# Antibody Fv variants against an Acetoanaerobium DUF4829 protein

The target is the DUF4829 domain-containing protein from Acetoanaerobium.

Target sequence: MENSEALKVLHHLEDLLKQEDNKAIYDLMTHDFKSRVGMDHYLRLEKYRLNLSLPLCLVHIYEASDEKMMLRVKQESKSDHESFANILFVKEEEMWKLSGVLT

Starting Fv, numbered sequentially along VH and along VL: VH: QVQLVQSGAEVKKPGSSVKVSCKASGGSFSNKVISWVRQAPGQGLEYLGEVVPGSGHANYNKKFKGRVTITADKSTSTAYMELSSLRSEDTAVYYCARNDLSVEDFVFKFSYWGQGTMVTVSS VL: DVVMTQSPLSLPVTLGQPASISCRSSQSLLNFNGNNALNWFQQRPGQSPRRLIYKASTRASGVPDRFSGSGSGTDFTLKISRVEAEDVGVYYCMQLIQLLLTFGQGTKLEIK

Predicted starting complex, target first:
């Protein structure tokens, strides 16, 4: 996995988060997630918000392949303590889909 | 097979620092997470933080931020945990563990543990 | 922070009898993939922890089938179908849903 592809995927997610475009974020989810969670439930429930503090900065790429990657990102913190998250992507039909966030 | 071997027991005075090593063998090192956990006598397990050896990136339990530094040396496949400004309550066995990612299940697993390093802080 | 609460904290068991240990989390451990980010560890006297169960119910390699894990979301159980002398030790659950990993208090299993 090239750093430029990972940055492109991360920036896309970041743009959607800036816009608070939860419909577009739902469309970014995997097929498996969408089969378990409908759009209406996704939009209504606070537990599905990703709660990432922008901006995001790529720090490390775990286990990258043509079909799966997990990114460690630094997120904005208002304290002098750094804050991080892991973001998991999987590739479905040539598109990177969001598969998980660990904060 | 993967093996984690830690440095020997240490006796330290309050206010000093300790640096514990954890040498990994039998597997890849750079893309794995090395985590540190301690256990005070008669107490449970407490997470200190971790390092990703490939990038050198570390993450810390905020309880210990400012006192703990976790690093890795790829050339020797060794991770280090340094705890400064030692107090008597820092007396514990310190463990390293290799935390493997299961990409299929999207979870980290604590697959391998070191033997532990006793650190005793006494005046 | 995710708080992990175990019960009981002390578990005397007769050899050959079943044992059951409960673990409860302050928030759901289900990830986006439908997997529970929960591990169980065994720590025998004088030894380092050993992973028994990951994903709440998947036995680690080399762990006897008398050990089983169950539960989802916030409530989890580790069971030993028939306790053997070598099972003496302290058992810990640990959540991995957040980067700040937290453990239950531990359950000390003893043969009575």
């Amino acid at each position: 996995m090239e750093n430029s592809e990972a940055l492109k995927v991360l920036h896309h997610l970041e743009d959607l988060l800036k816009q608070e475009d939860n419909k577009a974020i739902y469309d970014l989810m995997t097929h498996d997630f969408k089969s378990r969670v409908g759009m209406d439930h996704y939009l209504r429930l606070e537990k599905y918000r990703l709660n990432l503090s922008l901006p995001l900065c790529l720090v490390h790429i775990y286990e990258a392949s043509d079909e799966k990657m997990m990114l460690r990102v630094k997120q904005e913190s208002k304290s002098d303590h750094e804050s991080f998250a892991n973001i998991l992507f999987v590739k479905e039909e040539e598109m990177w889909k969001l598969s998980g966030v660990l904060t | 097979q993967v093996q984690l071997v830690q440095s020997g027991a240490e006796v330290k005075k309050p206010g000093s620092s300790v640096k514990v090593s954890c040498k990994a063998s039998g597997g890849s090192f750079s893309n794995k997470v090395i985590s540190w956990v301690r256990q005070a006598p008669g107490q449970g397990l407490e997470y200190l933080g971790e390092v990703v050896p490939g990038s050198g990136h570390a993450n810390y339990n905020k309880k210990f931020k400012g006192r703990v530094t976790i690093t890795a040396d790829k050339s020797t496949s060794t991770a280090y945990m340094e705890l400064s400004s030692l107090r008597s309550e820092d007396t514990a066995v310190y463990y390293c563990a290799r935390n493997d990612l299961s990409v299929e299940d999207f979870v980290f697993k604590f697959s391998y543990w070191g033997q532990g390093t006793m650190v005793t802080v006494s005046s | 922070d995710v708080v992990m609460t175990q019960s009981p904290l002390s578990l005397p068991v007769t050899l050959g009898q079943p044992a059951s240990i409960s673990c409860r989390s302050s928030q759901s451990l289900l990830n986006f993939n439908g997997n529970n980010a929960l591990n169980w560890f065994q720590q025998r006297p004088g030894q380092s922890p050993r992973r028994l169960i990951y994903k709440a119910s998947t036995r680690a390699s080399g762990v006897p089938d008398r050990f089983s894990g169950s539960g989802s979301g916030t409530d989890f159980t580790l069971k030993i179908s028939r306790v053997e002398a070598e099972d003496v030790g302290v058992y810990y659950c640990m959540q991995l849903i957040q980067l700040l990993l937290t453990f239950g208090q531990g359950t000390k299993l003893e043969i009575k």

Every structure and outcome here comes from computational prediction, and none is measured in an assay.

## CDR-H2 and the CDR3 loops

The first mutant pairs VH S55V with VL Q98I. The serine hydrogen-bonds to and rests against target H60, and the glutamine touches target T103. Under these swaps, the predicted interface becomes much weaker. No reliable complex emerges, and neither swap can be singled out.

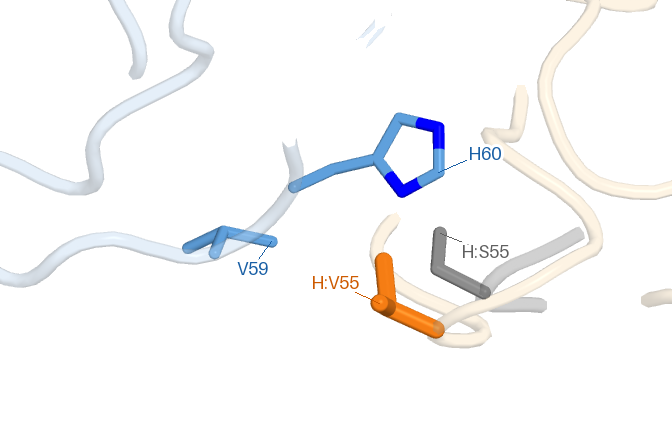
VH S55V beside target V59 and H60, with the old side chain gray, the new one orange and target residues blue. These views use one predicted model apiece and draw its polar contacts as dashes; the text counts only contacts that most of the models share.

VH S55R and L101F replace that serine and a leucine lying against target E63 and M70. The change is predicted to hurt binding badly. The Fv's placement is uncertain, so crowding by the larger side chains is only a guess.

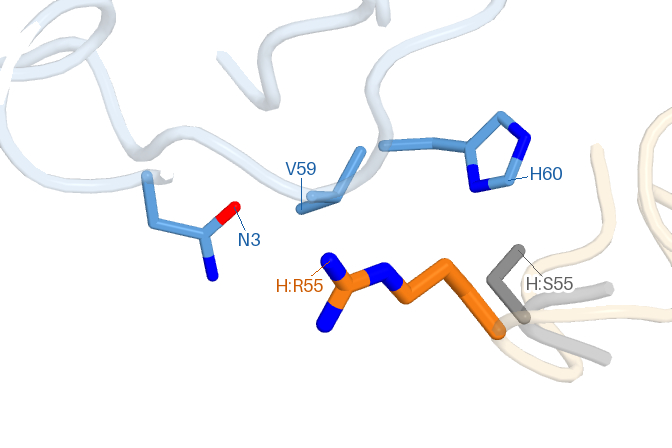
VH S55R with target N3, V59 and H60.

VH E50V replaces the glutamate that forms a salt bridge with target R72. Against the target, it makes for a far worse predicted binder. No dependable binding mode remains, suggesting that this charge pair anchors the Fv.

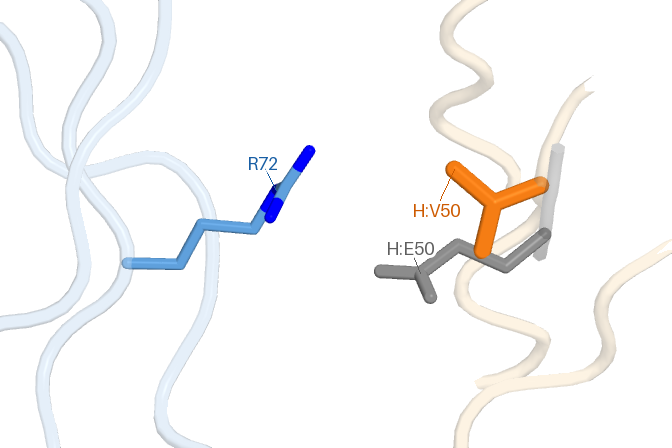
VH E50V with target R72.

VH V52Q, S55L, H57W and L101M come together. The valine touches target H60 and Y62, the serine H60, and the leucine E63 and M70. The histidine contacts target V59 and F84 and hydrogen-bonds to R72. Under these swaps, the modelled interface weakens sharply, leaving no trustworthy structure to show why.

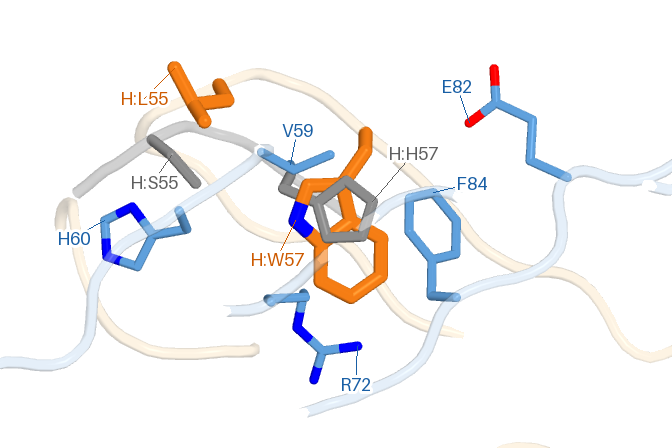
VH H57W and S55L with target V59, H60, R72, E82 and F84.

## The VL loops

VL I97M alters an isoleucine that grazes target L102 and T103. The change hurts predicted binding. Methionine brushes only L102, while VH F108 gains target L102 and VL F32 gains target F33. These contacts do not explain the decline.

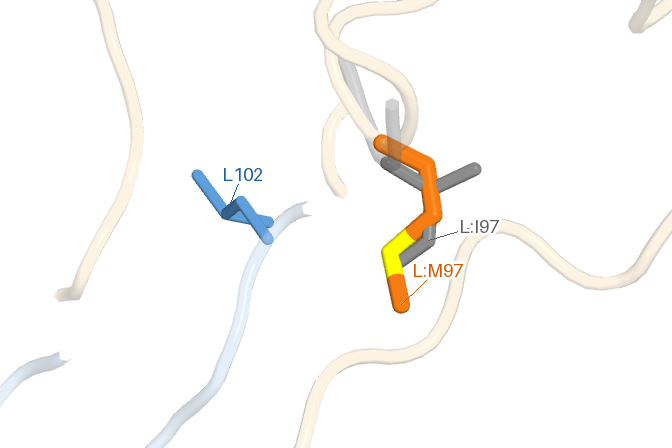
VL I97M with target L102.

VL N33G and I97L replace an asparagine hydrogen-bonded to target S99 and that same isoleucine. The pair makes for a worse predicted binder, with no settled placement. Losing the amide's hydrogen bond may contribute, though its effect is not isolated.

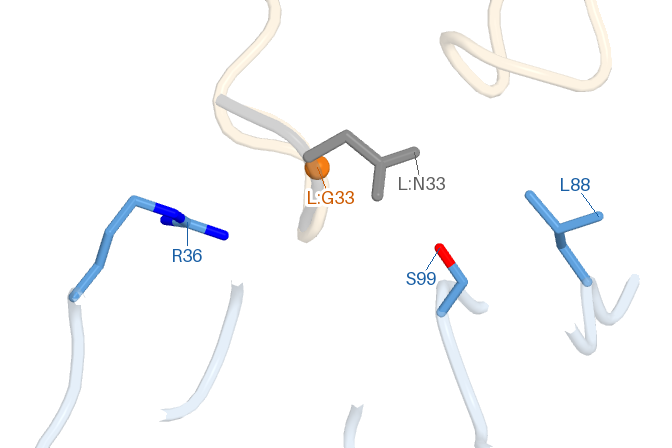
VL N33G with target R36, L88 and S99.

VL F32M replaces a ring that sits against target L50, S99 and G100, at a position whose backbone hydrogen-bonds to target R36. Under this swap, the predicted interface becomes much stronger, and the mutant replaces the start as the best design so far. Methionine keeps the backbone bond and contacts target M29, L98, S99 and G100. Its flexible chain probably fits this largely nonpolar patch better than a rigid ring.

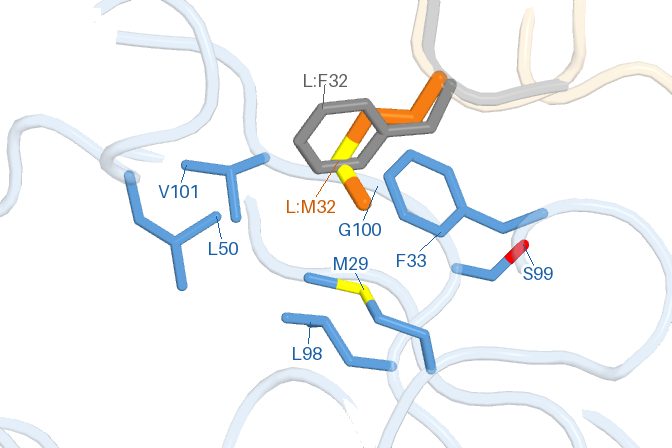
VL F32M with target M29, F33, L50, L98, S99, G100 and V101.

## CDR-H3 and the surrounding loops

VH L101K comes with VL G34D. The leucine now contacts target Y62, E63 and M70, and the glycine skims target R36. The change is expected to hurt binding. Aspartate forms a salt bridge with R36, but lysine finds no lasting partner. VH V33 and F108 also lose target Y62, and VH H57 loses V59. The lost packing seems to outweigh the new charge pair.

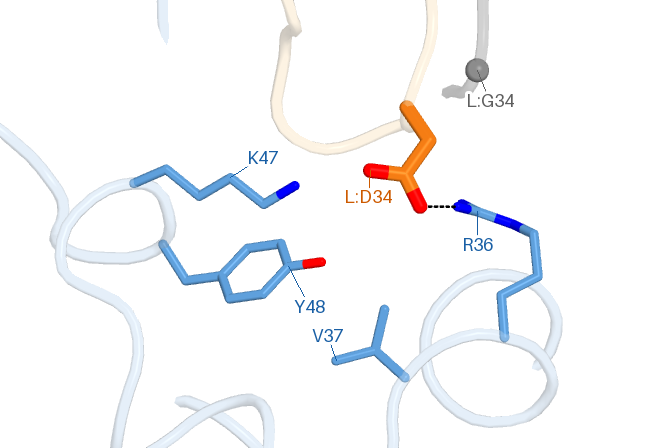
VL G34D with target R36, V37, K47 and Y48.

VH F110L and VL L96S alter a phenylalanine with no stable target contact and a leucine that just reaches target L102. They make for an essentially unchanged predicted binder and are not kept. Both positions stay peripheral. VH F106 gains target V101, while VH F108 trades target Y62 and M70 for L102, shifts that may cancel out.

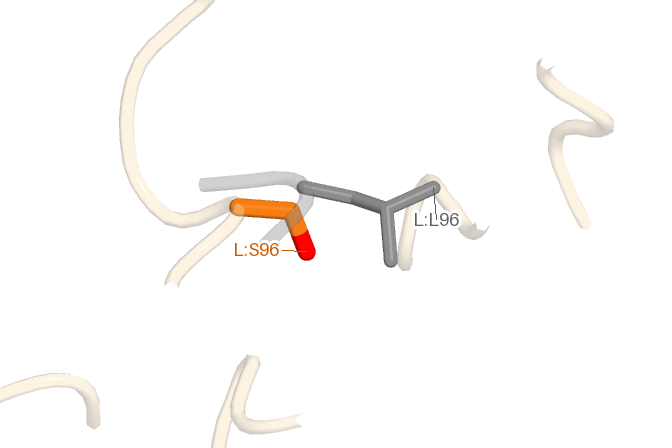
VL L96S, with no target residue near enough to draw.

VH V52I is paired with the reversal VL M32F. The valine touches target H60, and the methionine lies against target M29, L98, S99 and G100. Under these swaps, the computed interface becomes weaker. Isoleucine adds target Y62 and R72, the restored ring exchanges target L98 for L50, and VH F108 loses Y62. The earlier single swap at VL 32 makes the reversal the likelier cause.

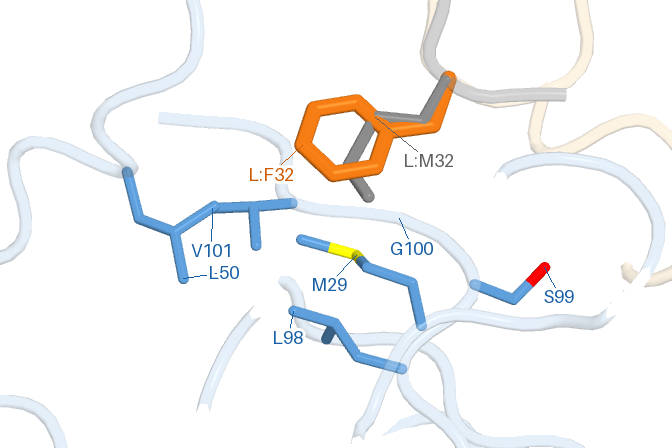
VL M32F with target M29, L50, L98, S99, G100 and V101.

VH F106A removes a ring that rests on target L88 and V90. The change severely hurts predicted binding. Alanine scarcely reaches L88, and VL N33 loses its hydrogen bond to target S99. This hydrophobic surface apparently needs a large side chain to cover it.

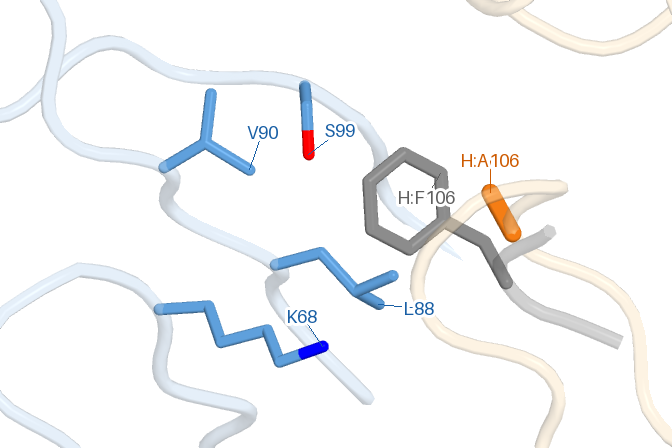
VH F106A with target K68, L88, V90 and S99.

## The VH loops along the target's strands

VH S55R, now alone, replaces the serine lying against target H60. It makes for a worse predicted binder. Arginine holds no consistent contact with the target, which suggests that a short side chain sits more easily beside H60.

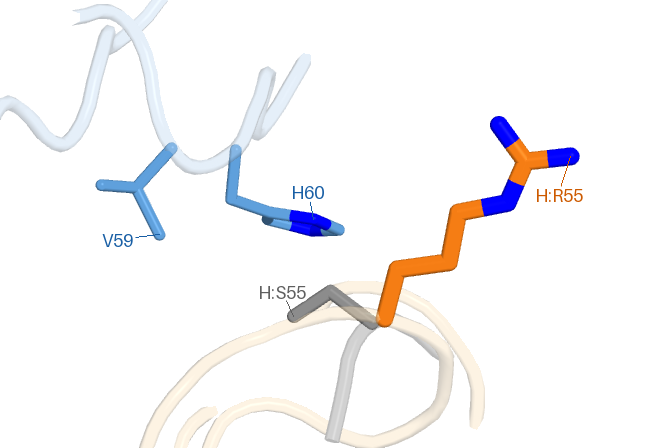
VH S55R with target V59 and H60.

VH V33P, H57S and F108Y come with VL L96S. On the target, the valine touches Y62, the histidine V59, R72 and F84, the phenylalanine Y62 and M70, and the leucine only the edge of L102. Under these swaps, the modelled interface becomes stronger, and all four enter the best design so far.

Proline keeps target Y62, and VH S57 retains the R72 hydrogen bond and F84 contact. VH Y108 hydrogen-bonds to target N86 and leans on L102, while VL S96 stays marginal. Elsewhere, VH N31 bonds to target H60, VH V52 reaches R72, VH L101 reaches N86, and VL L99 loses A85. The added hydroxyl and a slimmer CDR-H2 may improve the fit, but no single swap can take the credit.

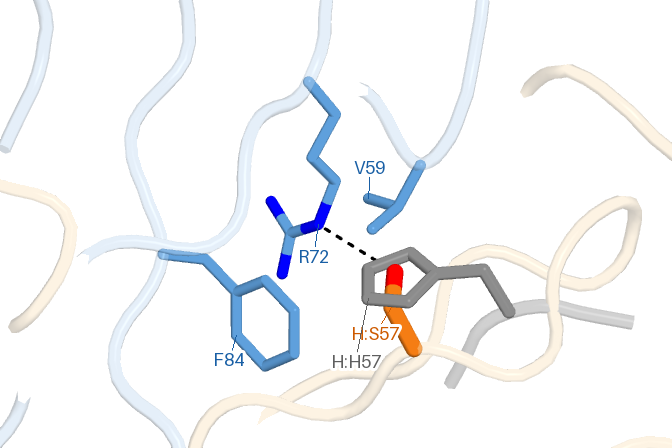
VH H57S with target V59, R72 and F84.

VH G54E and L101F replace a glycine that grazes target H60 and a leucine now touching target M70 and N86. The change hurts computed binding. Glutamate settles against H60, but phenylalanine keeps only M70. VH S57 loses target F84 and VH F106 loses target I87, so the added bulk may displace neighbouring contacts.

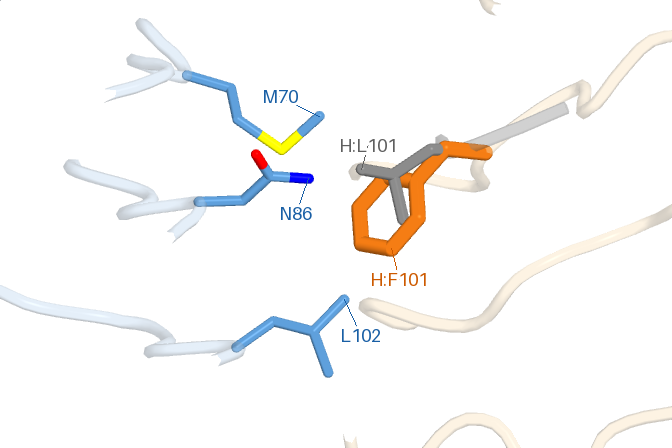
VH L101F with target M70, N86 and L102.

## The VL loops at the target's C-terminus

VH F110L returns with VL L99T. The phenylalanine still has no regular target partner, and the leucine contacts target L102 and T103. The pair makes for a better predicted binder and joins the best design so far. Threonine keeps both contacts and hydrogen-bonds to the T103 backbone. The VH S57 backbone also bonds to target R72, VH N59 bonds to the target F84 backbone, and VH L101 touches target Y62. Threonine's mix of hydroxyl and methyl is a plausible cause, though it is not tested alone.

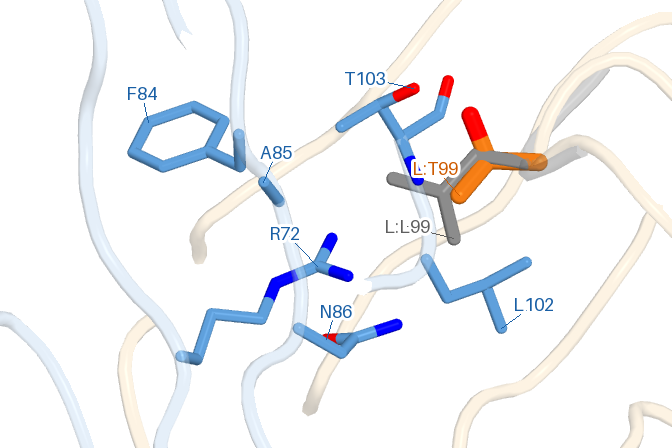
VL L99T with target R72, F84, A85, N86, L102 and T103.

VL N33Q lengthens an amide that hydrogen-bonds to both the backbone and side chain of target S99. Under this swap, the predicted interface becomes neither stronger nor weaker, so asparagine stays. Glutamine keeps the side-chain bond, which may be enough here.

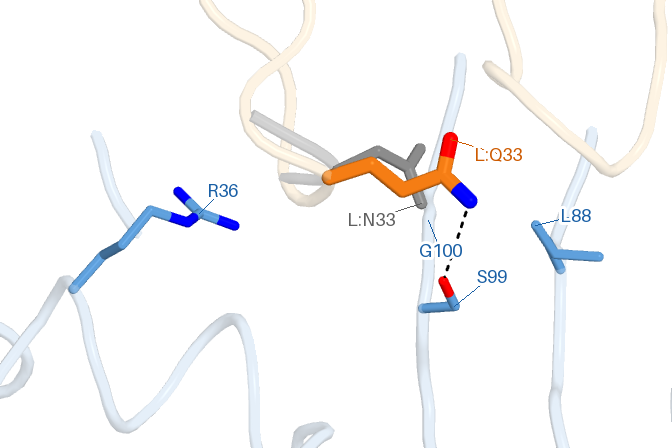
VL N33Q with target R36, L88, S99 and G100.

VH S55M and VL T99N replace the serine beside target H60 and the threonine on target L102 and T103. The change is predicted to hurt binding. Methionine touches target V59 and H60, while asparagine keeps the threonine's packing and bonds to the backbones of target F84 and T103. However, VH N31 loses its packing against target Y62, and VH V52 loses H60. Methionine may crowd these neighbours, but the two swaps are not separated.

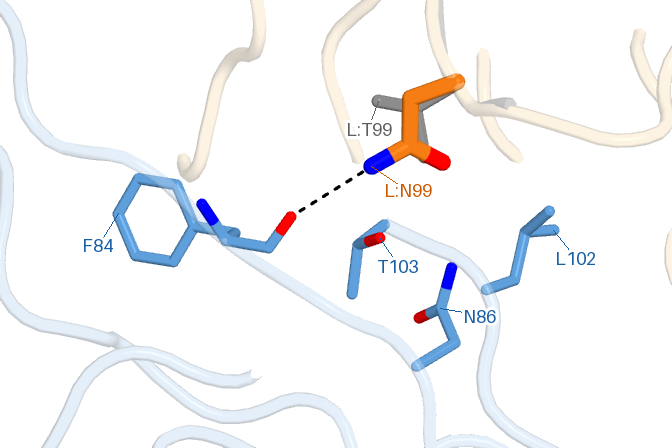
VL T99N with target F84, N86, L102 and T103.

## The whole interface

The best design overall carries VH V33P, H57S, F108Y and F110L with VL F32M, L96S and L99T. It is predicted to bind far better than the start, and its interface is modelled with confidence.

Final sequence: VH: QVQLVQSGAEVKKPGSSVKVSCKASGGSFSNKPISWVRQAPGQGLEYLGEVVPGSGSANYNKKFKGRVTITADKSTSTAYMELSSLRSEDTAVYYCARNDLSVEDFVYKLSYWGQGTMVTVSS VL: DVVMTQSPLSLPVTLGQPASISCRSSQSLLNMNGNNALNWFQQRPGQSPRRLIYKASTRASGVPDRFSGSGSGTDFTLKISRVEAEDVGVYYCMQSIQTLLTFGQGTKLEIK

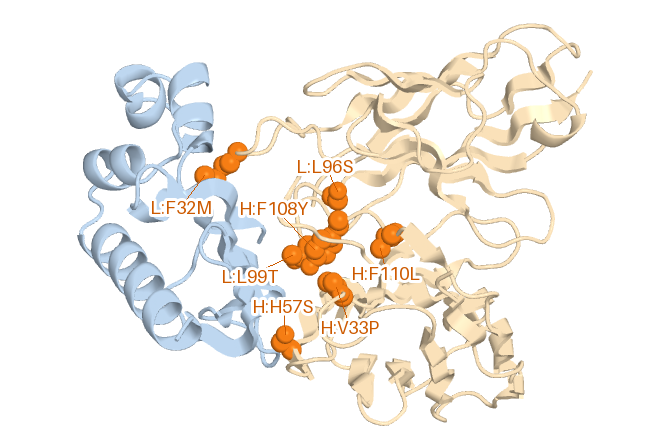
The final complex, with the target pale blue, the binder pale orange and side chains that differ from the start as orange spheres.

The predictions most clearly favor three features, each backed by a single swap with a large effect. VH 50 calls for an acid facing target R72, and VH 106 for a large hydrophobic side chain over target L88. VL 32 prefers methionine to phenylalanine in the patch around target L98.

On evidence from combined swaps, they also favor proline at VH 33 against target Y62, serine at VH 57 beside target R72, tyrosine at VH 108 reaching target N86, and threonine at VL 99 against target T103. Either asparagine or glutamine serves at VL 33, opposite target S99.

The predictions argue for keeping VH 55 small and VH 101 a leucine. Every mutant that changes either fares worse, although only VH S55R is tested alone. They also caution against adding bulk or a salt bridge at the expense of existing packing along the target's strands.